# Nanobody mutations against a Chromobacteriaceae SPOR domain

The target is a SPOR domain-containing protein from Chromobacteriaceae.

Target sequence: MYLQLGAFQNQDDADNLKAKLALLGVEAKIQSISVPDKGMVHRVRVGPLNRQDDVDRMRAQLRQDGVNAVVVKAE

Starting nanobody, numbered sequentially along the chain: QVQLQESGGGLVQAGGSLRLSCAVSGIIVSLYSMYWYRQAPGKQRELVAIILRDGSTNYADSAKGRFTISRDNTKNTVYLQMDNLKPEDTAVYYCNAARIDSDYWGQGTQVTVSS

All structures and outcomes here come from a structural model and remain plausible predictions, untested by experiment.

## 1. I50→T/Y59→N

The CDR2 mutant I50→T/Y59→N comes out behind in the prediction. The comparison is always with the template, the best design so far, here the starting nanobody. Its I50 rests against the target's helical A19 and L23, while Y59 only grazes L23. The mutant cannot be placed reliably, so its contacts are unknown, but a smaller, polar threonine plausibly covers this hydrophobic patch less well.

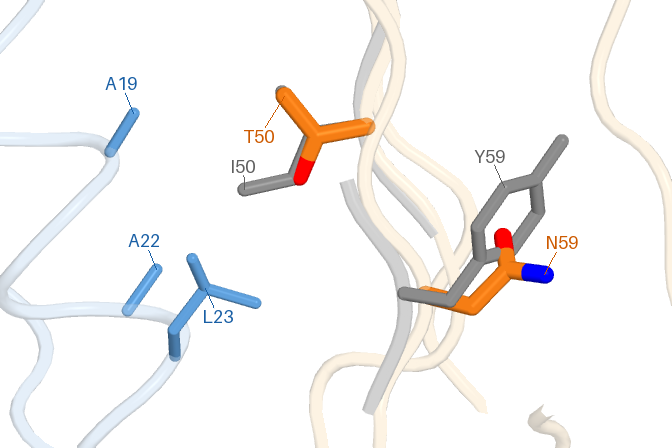
I50→T/Y59→N overlaid on the template's pose near target A19, A22 and L23, with old side chains gray, new ones orange and target residues blue. These views use one predicted model apiece and draw its polar contacts as dashes; only those that persist from model to model count as bonds in the text.

## 2. Y59→L/A98→L

With Y59→L/A98→L, computed binding goes down. In the template, CDR3 residue A98 lies against target K18, and Y59 is marginal to the interface. No dependable pose emerges. Leucine may crowd the lysine where alanine fits, although the loss of the ring at 59 could also matter.

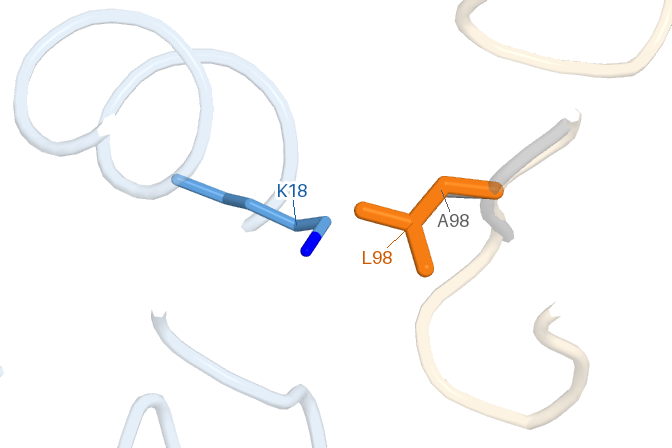
A98→L overlaid on the template's pose beside target K18.

## 3. R99→H/I100→F

R99→H/I100→F leaves predicted binding about level. In CDR3, histidine forms a hydrogen bond to target Q11, which R99 only brushes. Phenylalanine keeps the contacts of I100 with target Q11 and H42 and also reaches S32. An aromatic ring evidently fits here, but the added contacts bring no net gain, and the template stays.

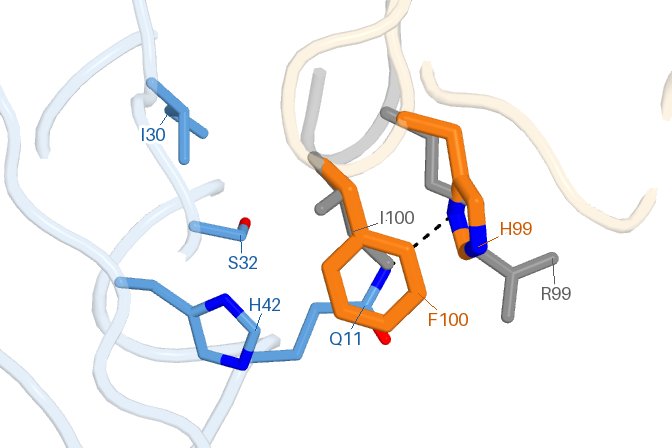
I100→F/R99→H with target Q11, I30, S32 and H42.

## 4. I50→Q/I100→L

The calculation disfavors I50→Q/I100→L and finds no convincing bound arrangement. Glutamine puts a polar amide where I50 covers target A19 and L23. Leucine keeps position 100 hydrophobic but changes the branching of the side chain facing target Q11 and H42. Since both mutants with a polar residue at 50 fall behind, glutamine is the likelier cause.

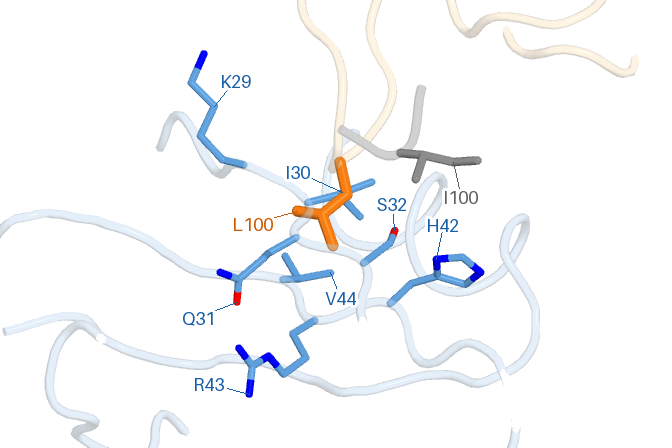
I100→L overlaid on the template's pose near target I30, S32, H42 and their neighbors.

## 5. I100→V/D101→S

I100→V/D101→S is expected to enhance affinity greatly and becomes the template. Valine retains the packing on target Q11 and H42, and its backbone now hydrogen-bonds to target D15. Serine gives up the hydrogen bond from D101 to the backbone of target S32, only skimming I30 and S32.

Nearby, the binder's R99 gains packing and a hydrogen bond with target Q11, plus a salt bridge to D12, while the binder's R53 loses its packing on Q11. The smaller side chains may let CDR3 settle against the helix, and removing a negative charge may suit this acidic stretch. The two contributions cannot be separated.

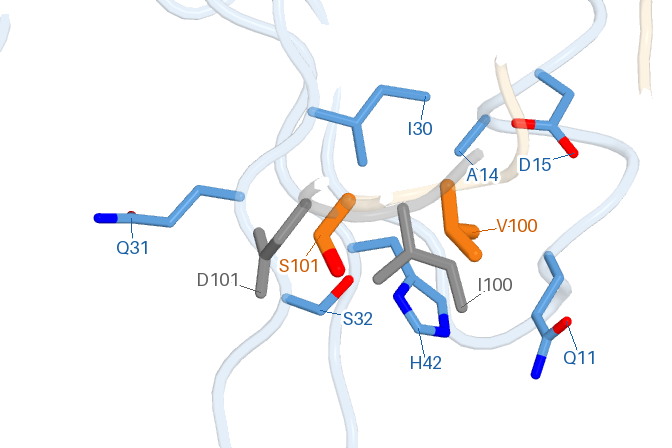
I100→V/D101→S with target Q11, D15, I30, S32 and H42.

## 6. Y35→F/D103→Y

Computed binding drops sharply for Y35→F/D103→Y, and the pose becomes uncertain. In the template, Y35 of CDR1 sits on target A19, and D103 of CDR3 forms a salt bridge with target K29. Phenylalanine keeps the ring and loses only the hydroxyl, whereas tyrosine at 103 removes a complementary charge. The latter looks more disruptive, though either could contribute.

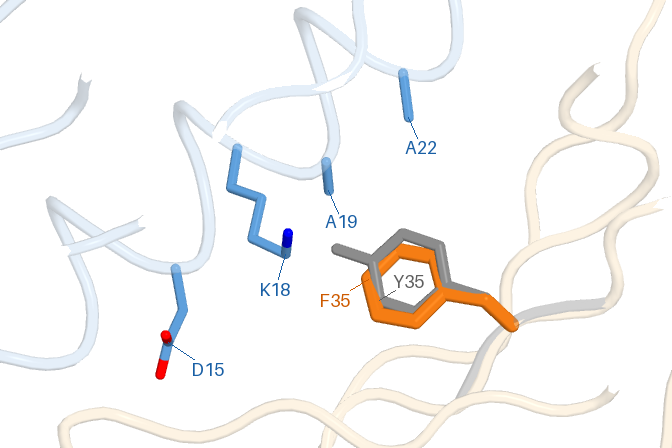
Y35→F overlaid on the template's pose near target D15, K18, A19 and A22.

## 7. N58→Y/V100→Y

N58→Y/V100→Y falls behind the template in the prediction. In CDR2, Y58 contacts target L23 just as asparagine does. Y100 still lies against target Q11 and H42 and adds a hydrogen bond to Q11, but the backbone bond to D15 disappears. The binder's R53 gains a hydrogen bond to Q11, while R99 loses its hold on Q11 and its salt bridge to D12. The large ring seems to displace the interactions that arrived with mutant 5.

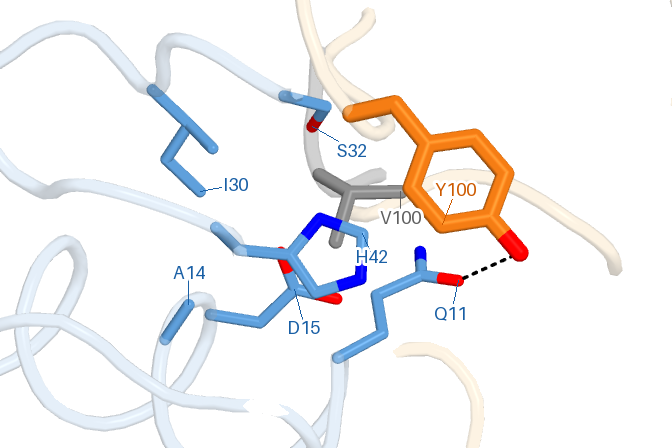
V100→Y with target Q11, D15, S32 and H42.

## 8. S101→G/D103→Q

S101→G/D103→Q is strongly disfavored by the calculation, with no trustworthy pose. S101 touches target I30 and S32 only lightly, so glycine would cost little contact, but it could loosen CDR3. Glutamine can form hydrogen bonds yet lacks the charge that pairs D103 with target K29. Mutant 6 also loses that charge, which suggests that it matters.

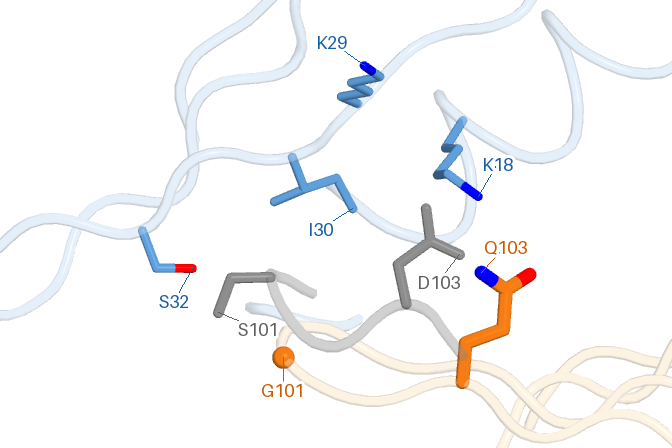
D103→Q/S101→G with target K18, K29, I30 and S32.

## 9. S33→T/R99→P

S33→T/R99→P is expected to reduce affinity severely. The template's R99 packs against and hydrogen-bonds to target Q11, and makes salt bridges with D12 and D15. Proline can replace none of these polar interactions and restricts the loop backbone. In CDR1, threonine adds just a methyl group where S33 grazes target D15. The mutant has no reliable pose, but losing arginine is the more probable explanation.

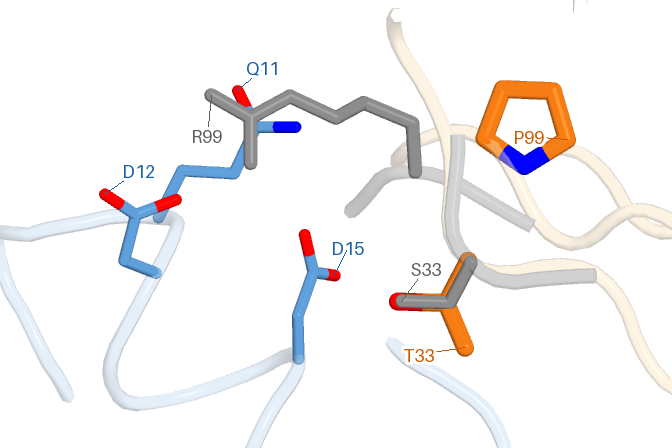
R99→P/S33→T with target Q11, D12 and D15.

## 10. L52→I/S101→G

For L52→I/S101→G, computed binding goes down steeply and no clear pose remains. Both original residues are peripheral, with L52 of CDR2 just reaching target N16 and A19, and S101 just reaching I30 and S32. These contacts do not explain so large a loss. Glycine at 101 recurs from mutant 8, so added loop flexibility is one possibility.

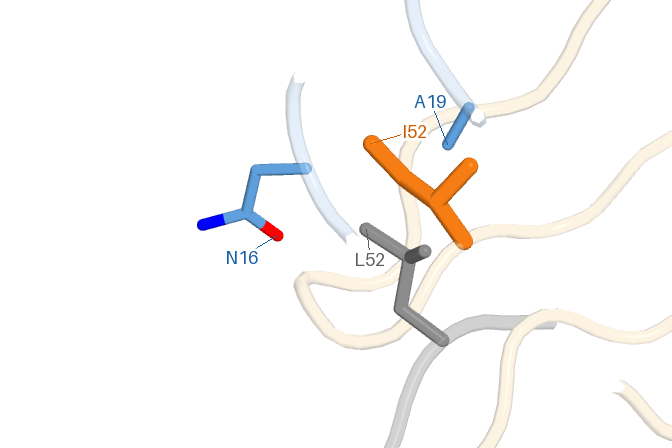
L52→I beside target N16 and A19.

## 11. V100→Y/S101→D

V100→Y/S101→D comes out far behind in the prediction, without a credible pose. Tyrosine replaces the compact valine that fits against target Q11 and H42 and bonds through its backbone to D15. Aspartate restores the starting residue near target S32. With both gone, CDR3 probably cannot keep the arrangement it adopts in mutant 5.

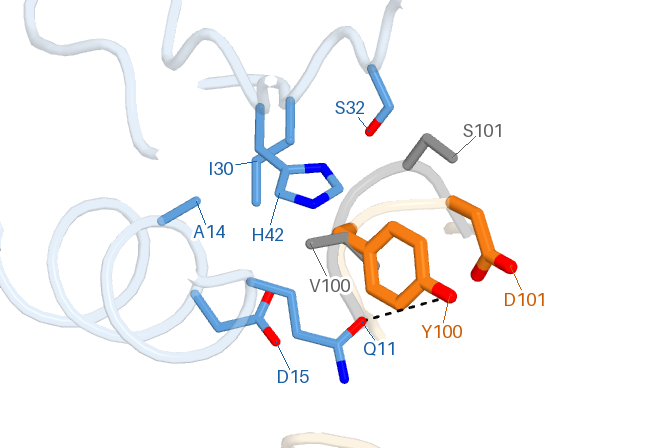
V100→Y/S101→D with target Q11, D15, I30, S32 and H42.

## 12. Y35→L/R53→H

The calculation heavily disfavors Y35→L/R53→H and cannot settle on a pose. Leucine removes the broad ring that Y35 lays on target A19. Histidine, shorter than arginine and mostly uncharged, is unlikely to preserve the salt bridge from R53 in CDR2 to target D12. Either loss could explain the result.

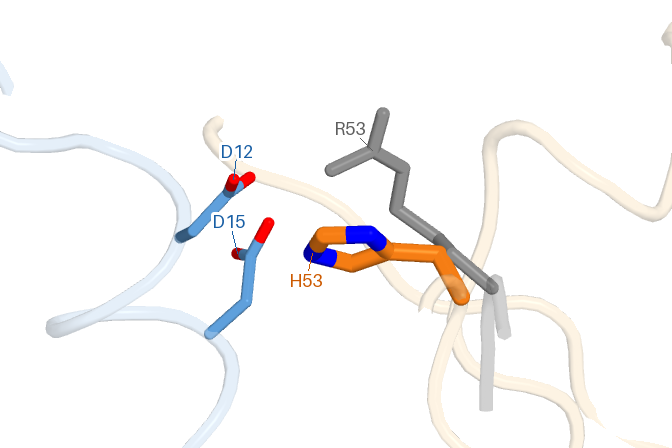
R53→H near target D12 and D15.

## 13. R53→T/V100→R

With R53→T/V100→R, predicted affinity is much lower, and the binder's placement is unresolved. Threonine cannot form the salt bridge to target D12. Arginine at 100 keeps the net charge the same, but puts a long, charged chain where valine nestles against target Q11 and H42. The location of a positive charge appears to matter more than the total.

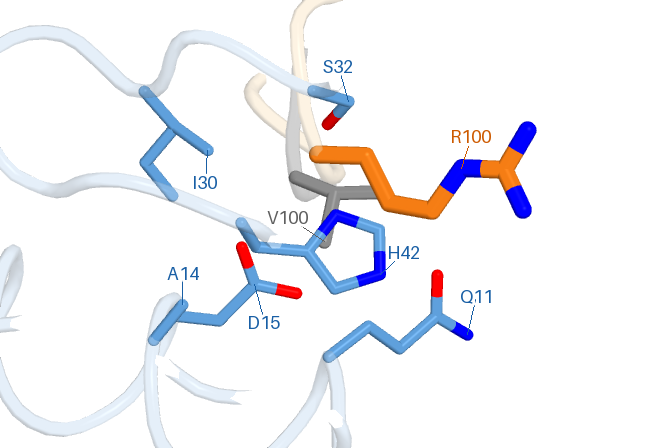
V100→R with target Q11, D15, I30, S32 and H42.

## 14. I28→T/L31→R

I28→T/L31→R is favored by the calculation and is carried forward as the template. Neither CDR1 position makes a lasting contact with the target before or after mutation. The one gain is elsewhere, a salt bridge between the binder's D103 and target K18. Replacing two hydrophobic residues with polar ones may shift the loops or improve the overall electrostatics, but the contacts reveal no direct cause.

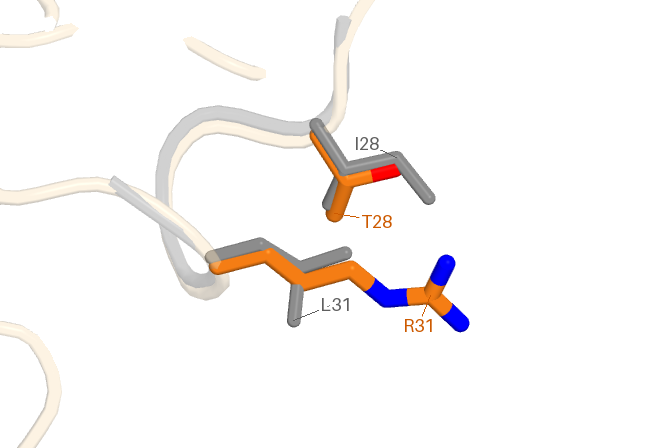
I28→T/L31→R, with no target residue near enough to be drawn.

## 15. I50→L/A98→N

I50→L/A98→N sends computed binding far down and yields no reliable pose. Leucine is as hydrophobic as I50 but branches differently, which may spoil the fit on target A19 and L23. Asparagine adds bulk where A98 now only brushes target K18. Shape at 50 and crowding at 98 are both consistent with the earlier mutants.

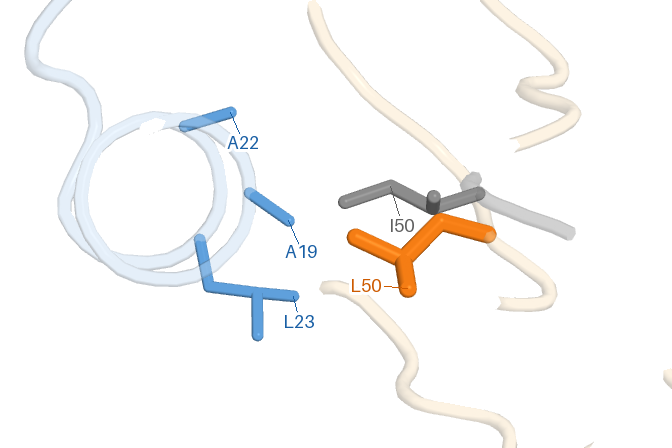
I50→L with target A19, A22 and L23.

## 16. N58→F/A98→S

N58→F/A98→S comes out ahead in the prediction and becomes the template. Phenylalanine keeps the contact with target L23, offering a nonpolar face that should suit leucine better than an amide does. Serine, only slightly larger than alanine, turns a glancing contact with target K18 into a hydrogen bond. The binder's Y35 also gains a hydrogen bond to the backbone of target A19. Either mutation could drive the gain, and the result suggests that the setback in mutant 7 owes more to Y100 than to a ring at 58.

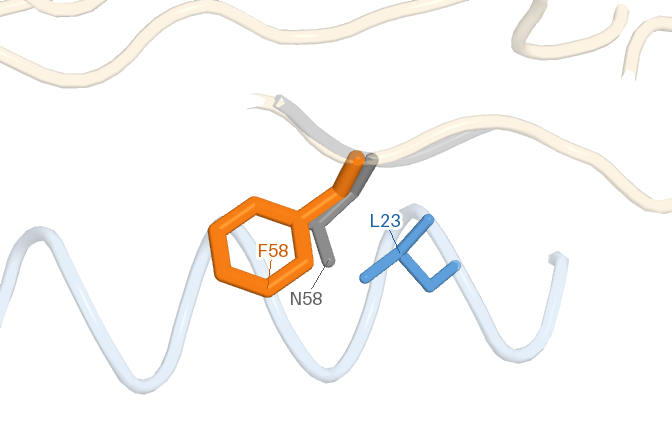
N58→F beside target L23.

## 17. S33→K/V100→R

S33→K/V100→R is expected to reduce affinity markedly, so the template stays. Lysine might seem suited to target D15, which S33 grazes, but no dependable pose supports such a pairing. Arginine again replaces the valine facing target Q11 and H42. As in mutant 13, it may be too long or too polar, and lysine could add crowding of its own.

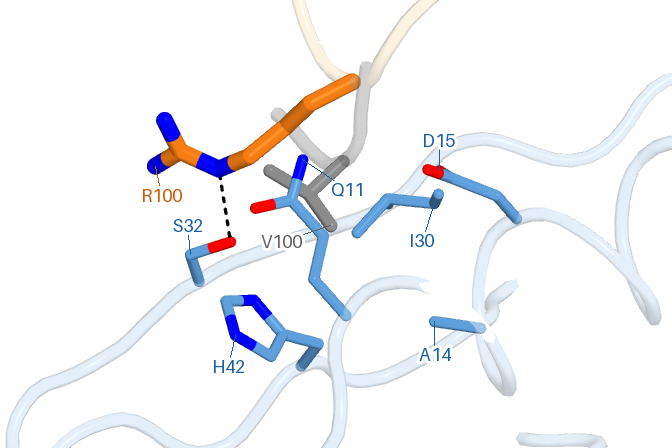
V100→R near target Q11, A14, D15 and H42.

## The resulting design

Mutant 16 is the best design overall, carrying I28→T/L31→R/N58→F/A98→S/I100→V/D101→S. It comes out far ahead of the starting nanobody in the prediction, with a confidently modelled interface.

Final sequence: QVQLQESGGGLVQAGGSLRLSCAVSGITVSRYSMYWYRQAPGKQRELVAIILRDGSTFYADSAKGRFTISRDNTKNTVYLQMDNLKPEDTAVYYCNASRVSSDYWGQGTQVTVSS

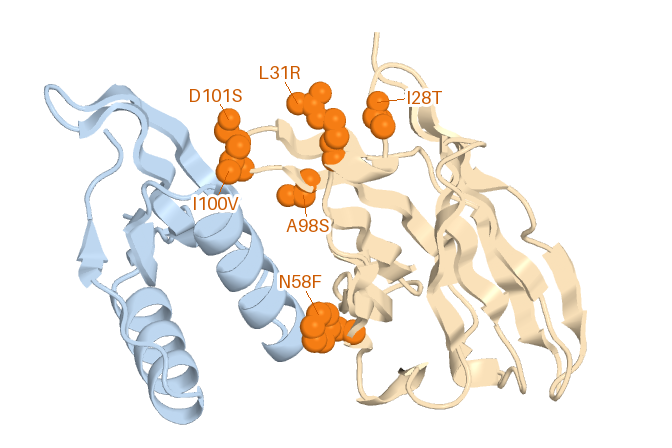
The whole final complex, with the target pale blue, the binder pale orange and side chains that differ from the start as orange spheres.

## What the predictions favor

The interface follows the target helix from Q11 to L23. At its acidic end, the predictions favor arginines on the binder: R99 engages target Q11, D12 and D15, and R53 pairs with D12. A compact valine at binder position 100 fits against target Q11 and H42 and bonds through its backbone to D15, with serine favored beside it at 101.

Midway along, target K18 takes a hydrogen bond from the binder's small S98 and a salt bridge from D103. The hydrophobic end calls for nonpolar cover, with the binder's Y35 on A19, I50 on A19 and L23, F58 on L23, and framework L47 on A22 and L23. Y35 also hydrogen-bonds to the target backbone, and framework R45 pairs with the target's loop residue E27. Away from the contacts, the polar pair T28 and R31 is favored in CDR1.

The calculations argue against replacing the binder's Y35 or I50, removing the charge at 53 or 103, and placing leucine or asparagine at 98, proline at 99, tyrosine or arginine at 100, or glycine at 101. Every mutation is tested with a partner, so these preferences are inferences, firmest where a pattern recurs across mutants.